# Minibinder substitutions against the methyltransferase RsmD

The target is the 16S rRNA (guanine(966)-N(2))-methyltransferase RsmD from Zetaproteobacteria, possibly a single domain of it.

Target sequence: MRGRTLRVPDIHGLRPTSSRVREALFNILGDISDASVLDLFAGSGVMALESLSRGAKSAMSIEGDRSACEAMKKIQSAWPVPNWSIQNAMLPKVLKLHAGTYFDVIFADPPYQQGLSVQLPRWLLDADISFGRLIVEEASRERLVWREIQPEKTYRYGETTLYVFQGQCVINENIDEEIPALVTEQ

Starting minibinder: MSEEEARREFQRLKEELEELMKRKDRPGMRFVLYELHEVIVKNGGSKEGERELDRLIERAKAVVRSQ

Backbone model:
């Protein structure tokens, strides 16, 4: 699979990079009314909160860092957000508790440059979790080799790249030597 | 984001939270508290930042209760 990389320099933005990437994520997704959302490596919880504010039906956040989960829950207890569950748990092990579940959208923002991004499709397959779209955030300087599925589209925003996968998993027969295809608006 | 950029963004969000507290904008306060948390998480989860976030959460709760 081949395509030309279209690099969009972030020279015109005056906002923090994380805010621009989040805006771009939701622009890519479009209408998520009534969507079920899974937020892996949830961190602050802002992805789930924004999904729900945009009309998602439900969100599940999984975060391994206890202090991050405590902060998310502390804010939630003061300002309840219905249909949002927050789990302090380690990936990938916890995913087995959700076997057989379908999520319209899965976000994953693993710690950069630790080889976790390319493992996500295997984790979901092994846990029997299906999805409509999977969006993985990773550092742009990482050269990723995807093995179980290939991204449908890839979007580069400066030092951050979003990899978007369709819910049908397709294993590329010759993935060991392939560079991920980057497709813009095509 | 650099540590210096993170400090500036955190301060900007704190000021926004102060304005939202004056207006008693509960949905806005909630969103900005999660944005403040995002700045902390994206910059290594500093203990100083976490303590400051805890203080801001308690202040915002007090504003809600004073209604």
């Amino acid at each position: 699979m081949r395509g030309r990389t279209l690099r969009v320099p972030d020279i015109h933005g005056l906002r923090p990079t994380s805010s621009r990437v989040r805006e771009a994520l939701f622009n890519i997704l479009g209408d998520i009314s009534d969507a079920s959302v899974l937020d892996l490596f949830a961190g602050s919880g802002v992805m789930a909160l924004e999904s729900l504010s945009r009309g998602a039906k439900s969100a599940m956040s999984i975060e391994g860092d206890r202090s991050a989960c405590e902060a998310m829950k502390k804010i939630q207890s003061a300002w309840p957000v219905p249909n949002w569950s927050i789990q302090n748990a380690m990936l990938p092990k916890v995913l087995k508790l959700h076997a057989g579940t379908y999520f319209d959208v899965i976000f994953a923002d693993p710690p950069y440059q630790q080889g976790l991004s390319v493992q996500l499709p295997r984790w979901l397959l092994d846990a029997d979790i299906s999805f409509g779209r999977l969006i993985v955030e990773e550092a742009s300087r990482e050269r990723l080799v995807w093995r179980e599925i290939q991204p449908e589209k890839t979007y580069r925003y400066g030092e951050t790249t979003l990899y978007v996968f369709q819910g049908q998993c397709v294993i590329n027969e010759n993935i060991d030597e392939e560079i991920p295809a980057l497709v813009t608006e095509q | 984001m650099s540590e210096e950029e993170a400090r500036r963004e955190f301060q900007r969000l704190k000021e926004e939270l102060e304005e939202l507290m004056k207006r008693k904008d509960r949905p806005g306060m909630r969103f900005v508290l999660y944005e403040l948390h995002e700045v902390i998480v994206k910059n290594g989860g500093s203990k100083e930042g976490e303590r400051e976030l805890d203080r801001l959460i308690e202040r915002a709760k007090a504003v809600v209760r004073s209604q």

None of these binders has been made or tested; all structures and binding effects are predictions.

## Polar side chains on binder helices 2 and 3

K42→I replaces a helix 2 lysine that forms salt bridges with target D109 and E137. As far as binding goes, the substitution is predicted to be highly detrimental. Isoleucine only grazes target S18, and the likely cost is leaving that acidic pair without a positive partner.

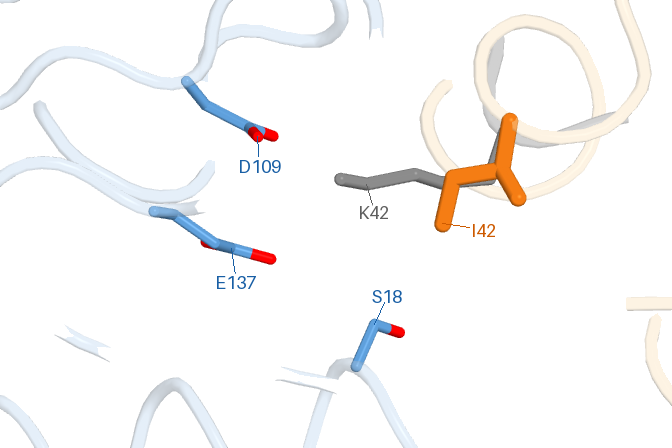
K42→I with target S18, D109 and E137; the old side chain is gray, the new one orange and the target's residues blue. Only one of the repeated predictions is pictured each time, with dashes for its possible hydrogen bonds; the text goes by what most predictions agree on, which may be fewer bonds.

E38→Y changes a helix 2 glutamate that hydrogen-bonds to target S44 and rests against S44 and V46. With it in place, the modelled target is engaged less well than by the incumbent, the best design so far. Tyrosine reaches target L14, G43, S44 and A68, but the binder shifts. Despite some new packing, it loses the S44 hydrogen bond and polar links from its Y34, E35 and H37, suggesting that the ring fits poorly.

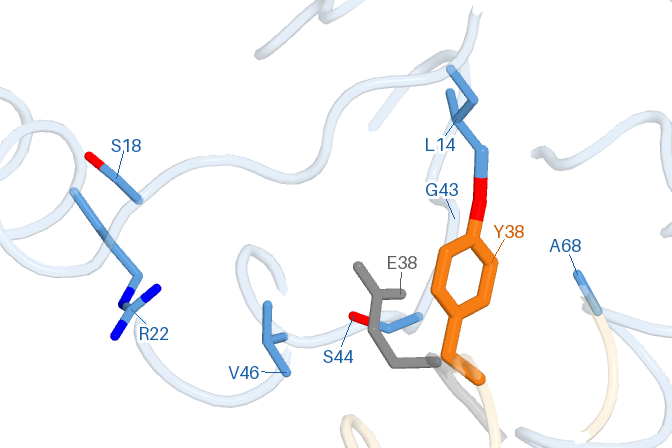
E38→Y with target L14, S18, R22, G43, S44, V46 and A68.

E50→F removes a helix 3 glutamate hydrogen-bonded to target S67. Applied to the incumbent, it is predicted to favor binding. The ring lies across target S67, A68 and A71, and binder H37 gains contact with target M72. Covering these small helical residues seems worth more than the hydrogen bond. F50 is carried forward.

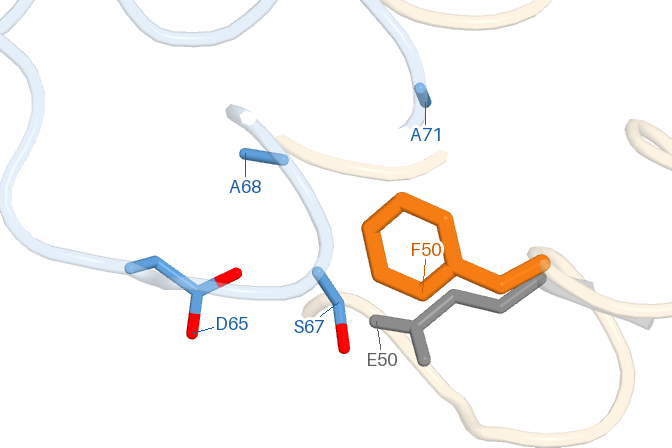
E50→F with target D65, S67, A68 and A71.

E38→Q puts an amide in place of the acid beside target S44 and V46. The mutant is expected to bind much less strongly. Glutamine keeps the S44 hydrogen bond but loses V46. Since its shape is so similar, the missing charge may matter, although no salt bridge at this position accounts for it.

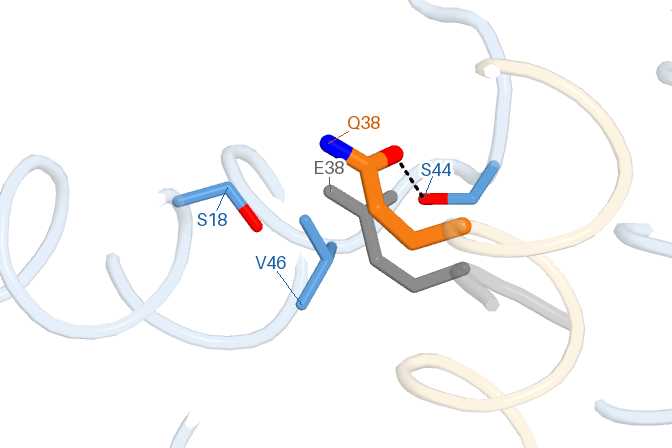
E38→Q with target S18, S44 and V46.

## The start and middle of binder helix 2

P27→D replaces a proline that has no lasting contact with the target. It leaves the binder's predicted hold tighter than the incumbent's. Aspartate touches target M1, and binder R26 now leans on target W79. An acid often suits the first turn of a helix, which may help seat this end. D27 joins F50 in the incumbent.

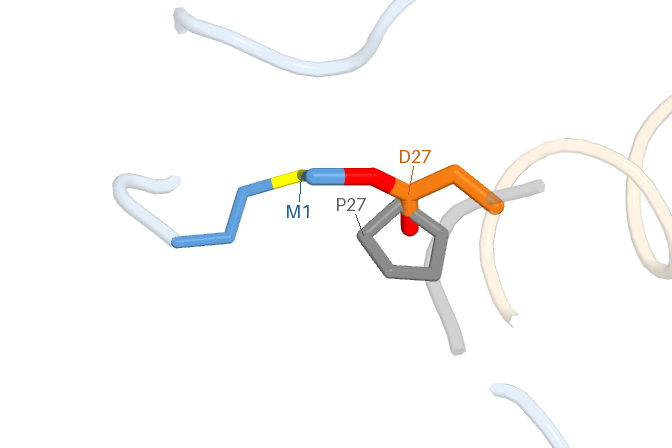
P27→D with target M1.

Y34→W enlarges a tyrosine that nestles among target L49, M72, I75 and W84 and hydrogen-bonds to the backbone of M72 and Q76. For target binding, the computed effect is severely detrimental. Tryptophan keeps the hydrophobic neighbors and adds target S44, but makes neither hydrogen bond. Binder H37, E38 and V41 all lose interactions with S44, as though the larger ring crowds them.

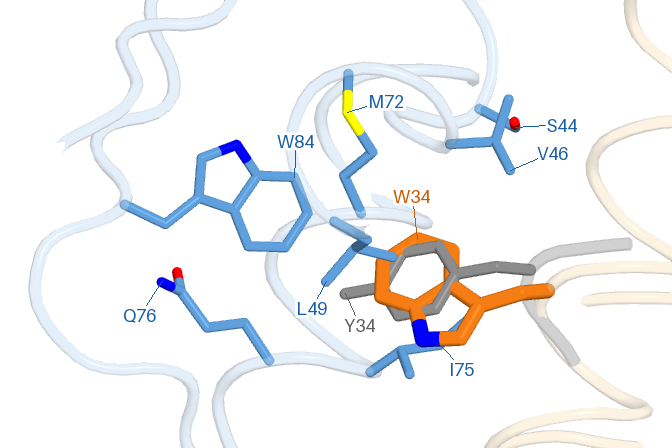
Y34→W with target S44, V46, L49, M72, I75, Q76 and W84.

Y34→L puts a smaller aliphatic side chain in that pocket. In the model, this mutant engages the target far worse than the incumbent does. Leucine reaches only target L49 and I75, and the contacts of binder F31, H37 and E38 thin out. It probably underfills the pocket, and it has no group for the backbone hydrogen bonds.

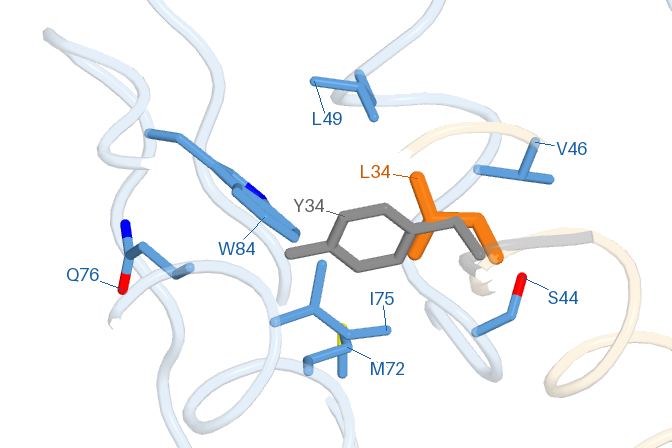
Y34→L with target S44, V46, L49, M72, I75, Q76 and W84.

Y34→H exchanges the same tyrosine for a smaller polar ring. Applied to the incumbent, it disfavors binding in the prediction. Histidine touches target L49, I75 and W84 and bonds to the S44 backbone, while binder H37 loses its own bond there. All three replacements miss the backbone of target M72 and Q76, which points to the reach of tyrosine's hydroxyl.

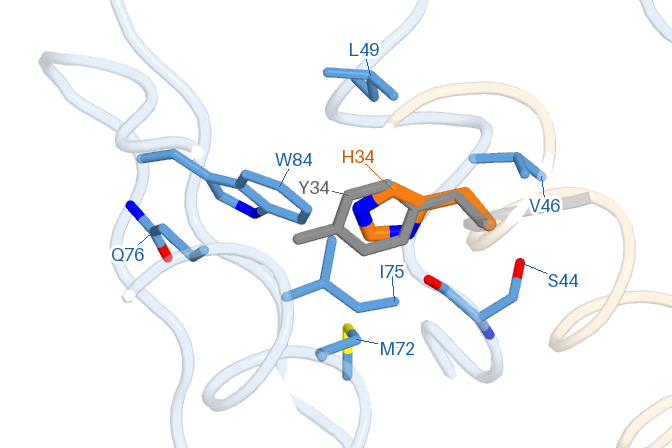
Y34→H with target S44, V46, L49, M72, I75, Q76 and W84.

R30→A trims an arginine that lies along target L49, W79 and V81 and hydrogen-bonds to the P80 backbone. The mutant is expected to bind about as strongly as the incumbent, which stays. Alanine retains only W79, and binder H37 loses its bond to target S44. The arginine's extra contacts apparently add little overall.

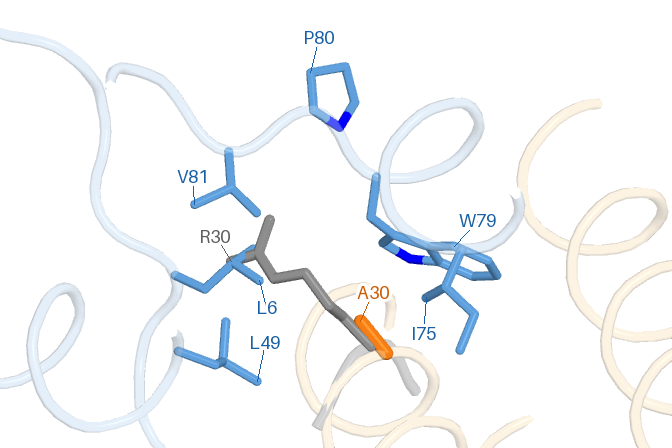
R30→A with target L6, L49, I75, W79, P80 and V81.

## The binder's N-terminus and helical faces

M1→W + D54→H changes the binder's first residue, which has no stable target contact in the incumbent, and a helix 3 aspartate salt-bridged to target K74. The pair leaves the modelled hold much looser. The binder adopts a different pose, with H54 against target Y102 and W1 still making no firm contact. Losing the salt bridge may contribute, but the two substitutions are not separated.

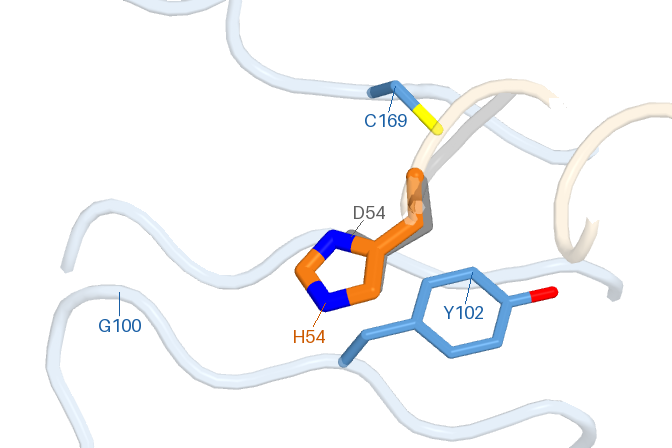
D54→H, with the old binder laid onto the new pose, near target G100, Y102 and C169.

F31→W + H37→L alters two helix 2 residues. In the incumbent, F31 touches target V8, P9, L49 and S53, while H37 bonds to the S44 backbone and contacts S44, A68, A71 and M72. As far as binding goes, the pair is predicted to be beneficial. W31 settles on target L49 and E50, and L37 on S44, A71 and M72. A broader ring and a nonpolar side chain may suit these surfaces, though neither can be credited alone. Both enter the incumbent.

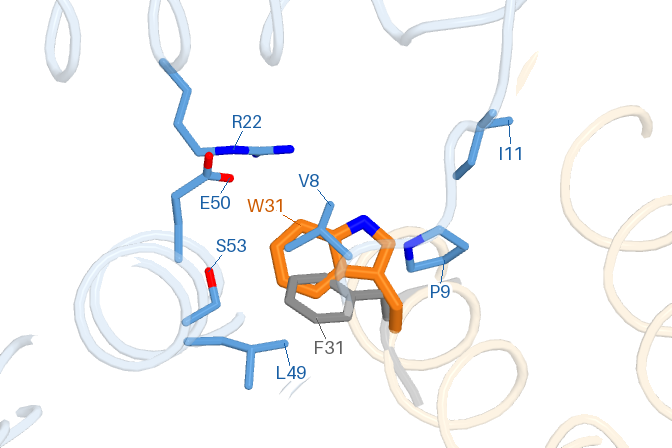
F31→W with target V8, P9, I11, R22, L49, E50 and S53.

L33→F enlarges a leucine resting on target I75 and W79. With it in place, the target is predicted to be engaged about as well as by the incumbent. Phenylalanine keeps both partners, but binder R26 and V64 lose their interactions with W79. The extra bulk seems to bring no net gain, and leucine stays.

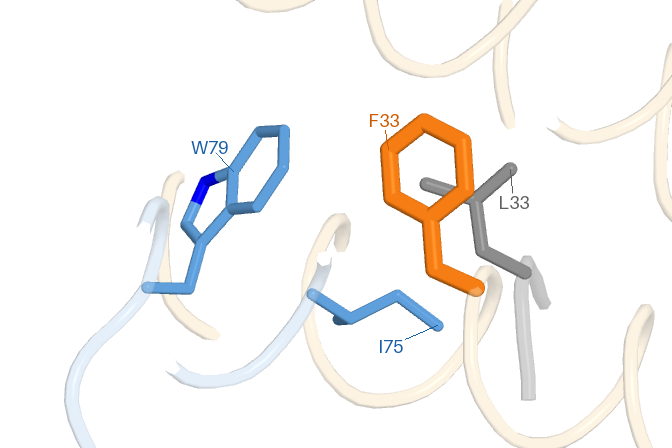
L33→F with target I75 and W79.

E38→D shortens the acid that bonds to target S44 and touches V46. Applied to the incumbent, it is roughly binding-neutral in the model and is not adopted. Aspartate preserves those contacts, although binder K42 loses its salt bridge with target D109. Set beside tyrosine and glutamine, tried on earlier incumbents, this suggests that negative charge matters more than exact length.

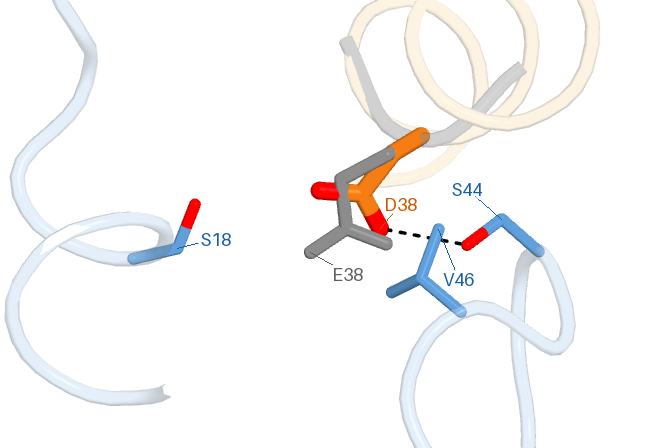
E38→D with target S18, S44 and V46.

R12→Q + L37→K replaces a helix 1 arginine touching target L14 and the leucine against target S44, A71 and M72. The mutant is expected to bind far less strongly. No reliable pose emerges, so its contacts cannot be read. Burying a lysine against a largely nonpolar patch is a plausible cause, but R12→Q may share the responsibility.

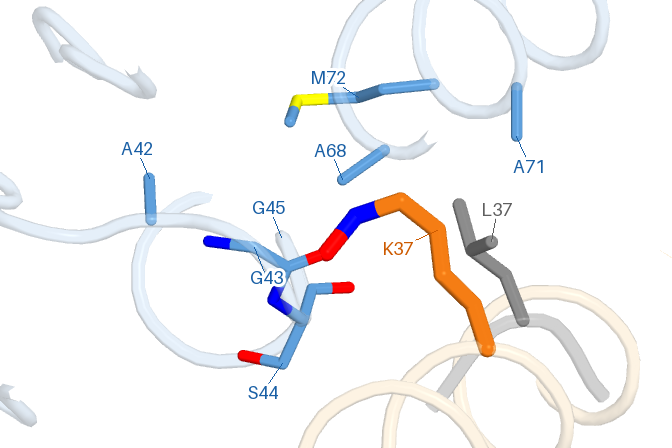
L37→K with target A42, G43, S44, G45, A68, A71 and M72.

## Binder helix 2 near target L49 and W79

R30→L + W31→R replaces the arginine contacting target W79, P80 and V81 and the tryptophan on target L49 and E50. Together they loosen the predicted hold relative to the incumbent. L30 touches L49 and W79, while R31 finds no consistent partner. Because position 30 tolerated alanine earlier, losing the ring at 31 is the likelier cause, though it is not tested alone.

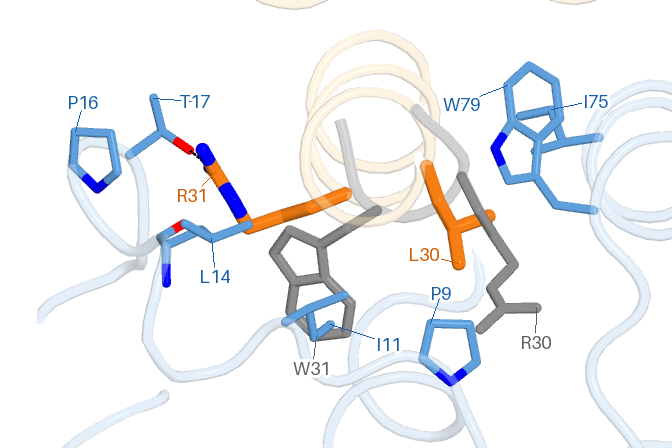
R30→L + W31→R with target P9, I11, L14, P16, T17, I75 and W79.

R26→W swaps an arginine whose link to target W79 is a backbone hydrogen bond. For binding, the computed effect is about neutral, and the incumbent stands. Tryptophan keeps that bond and adds no packing, so the side chain probably matters little here.

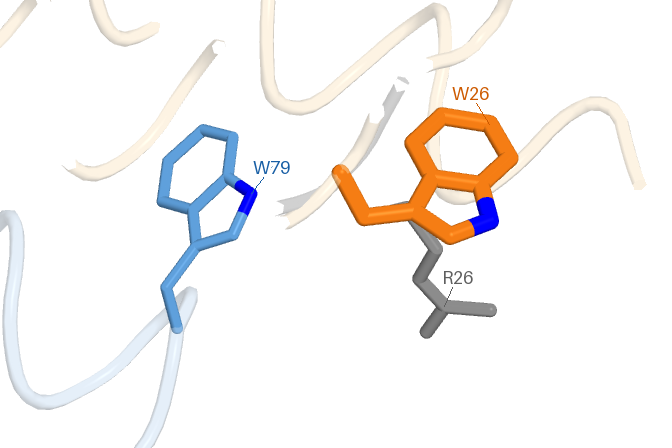
R26→W with target W79.

## What the target wants from a binder

The best design carries P27→D + F31→W + H37→L + E50→F. It is predicted to bind far better than the starting design, with a confidently modelled interface.

Final minibinder: MSEEEARREFQRLKEELEELMKRKDRDGMRWVLYELLEVIVKNGGSKEGFRELDRLIERAKAVVRSQ

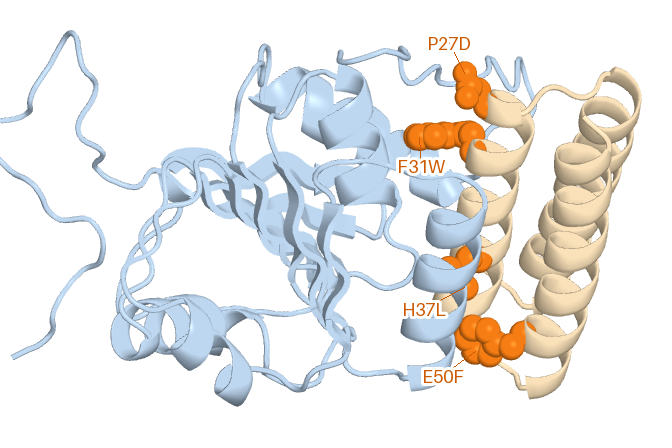
The final complex, with the target pale blue, the binder pale orange and the side chains that differ from the start as orange spheres.

The predictions favor an interface carried by binder helix 2. Position 34 needs tyrosine, which fills the pocket of target L49, M72, I75 and W84 while bonding to its backbone. Position 38 prefers an acid beside target S44, and position 42 a positive side chain, here lysine, facing target D109.

Around these anchors, the models favor nonpolar cover: phenylalanine at binder position 50 over target S67 and A68, and tryptophan at 31 together with leucine at 37. Aspartate at 27 also helps, although its contact with target M1 does not persist in the final model. Binder D54 and E58 pair with target K74, and M29, L33, A60, K61 and V64 surround target W79, but most of these are never varied. Binder positions 26, 30 and 33 each tolerate the single substitution tried.

The predictions argue against replacing binder Y34, neutralizing position 38 or removing the charge at 42. Less certainly, since the evidence comes from double mutants, they also argue against positive side chains at 31 or 37 and against giving up the acid at 54.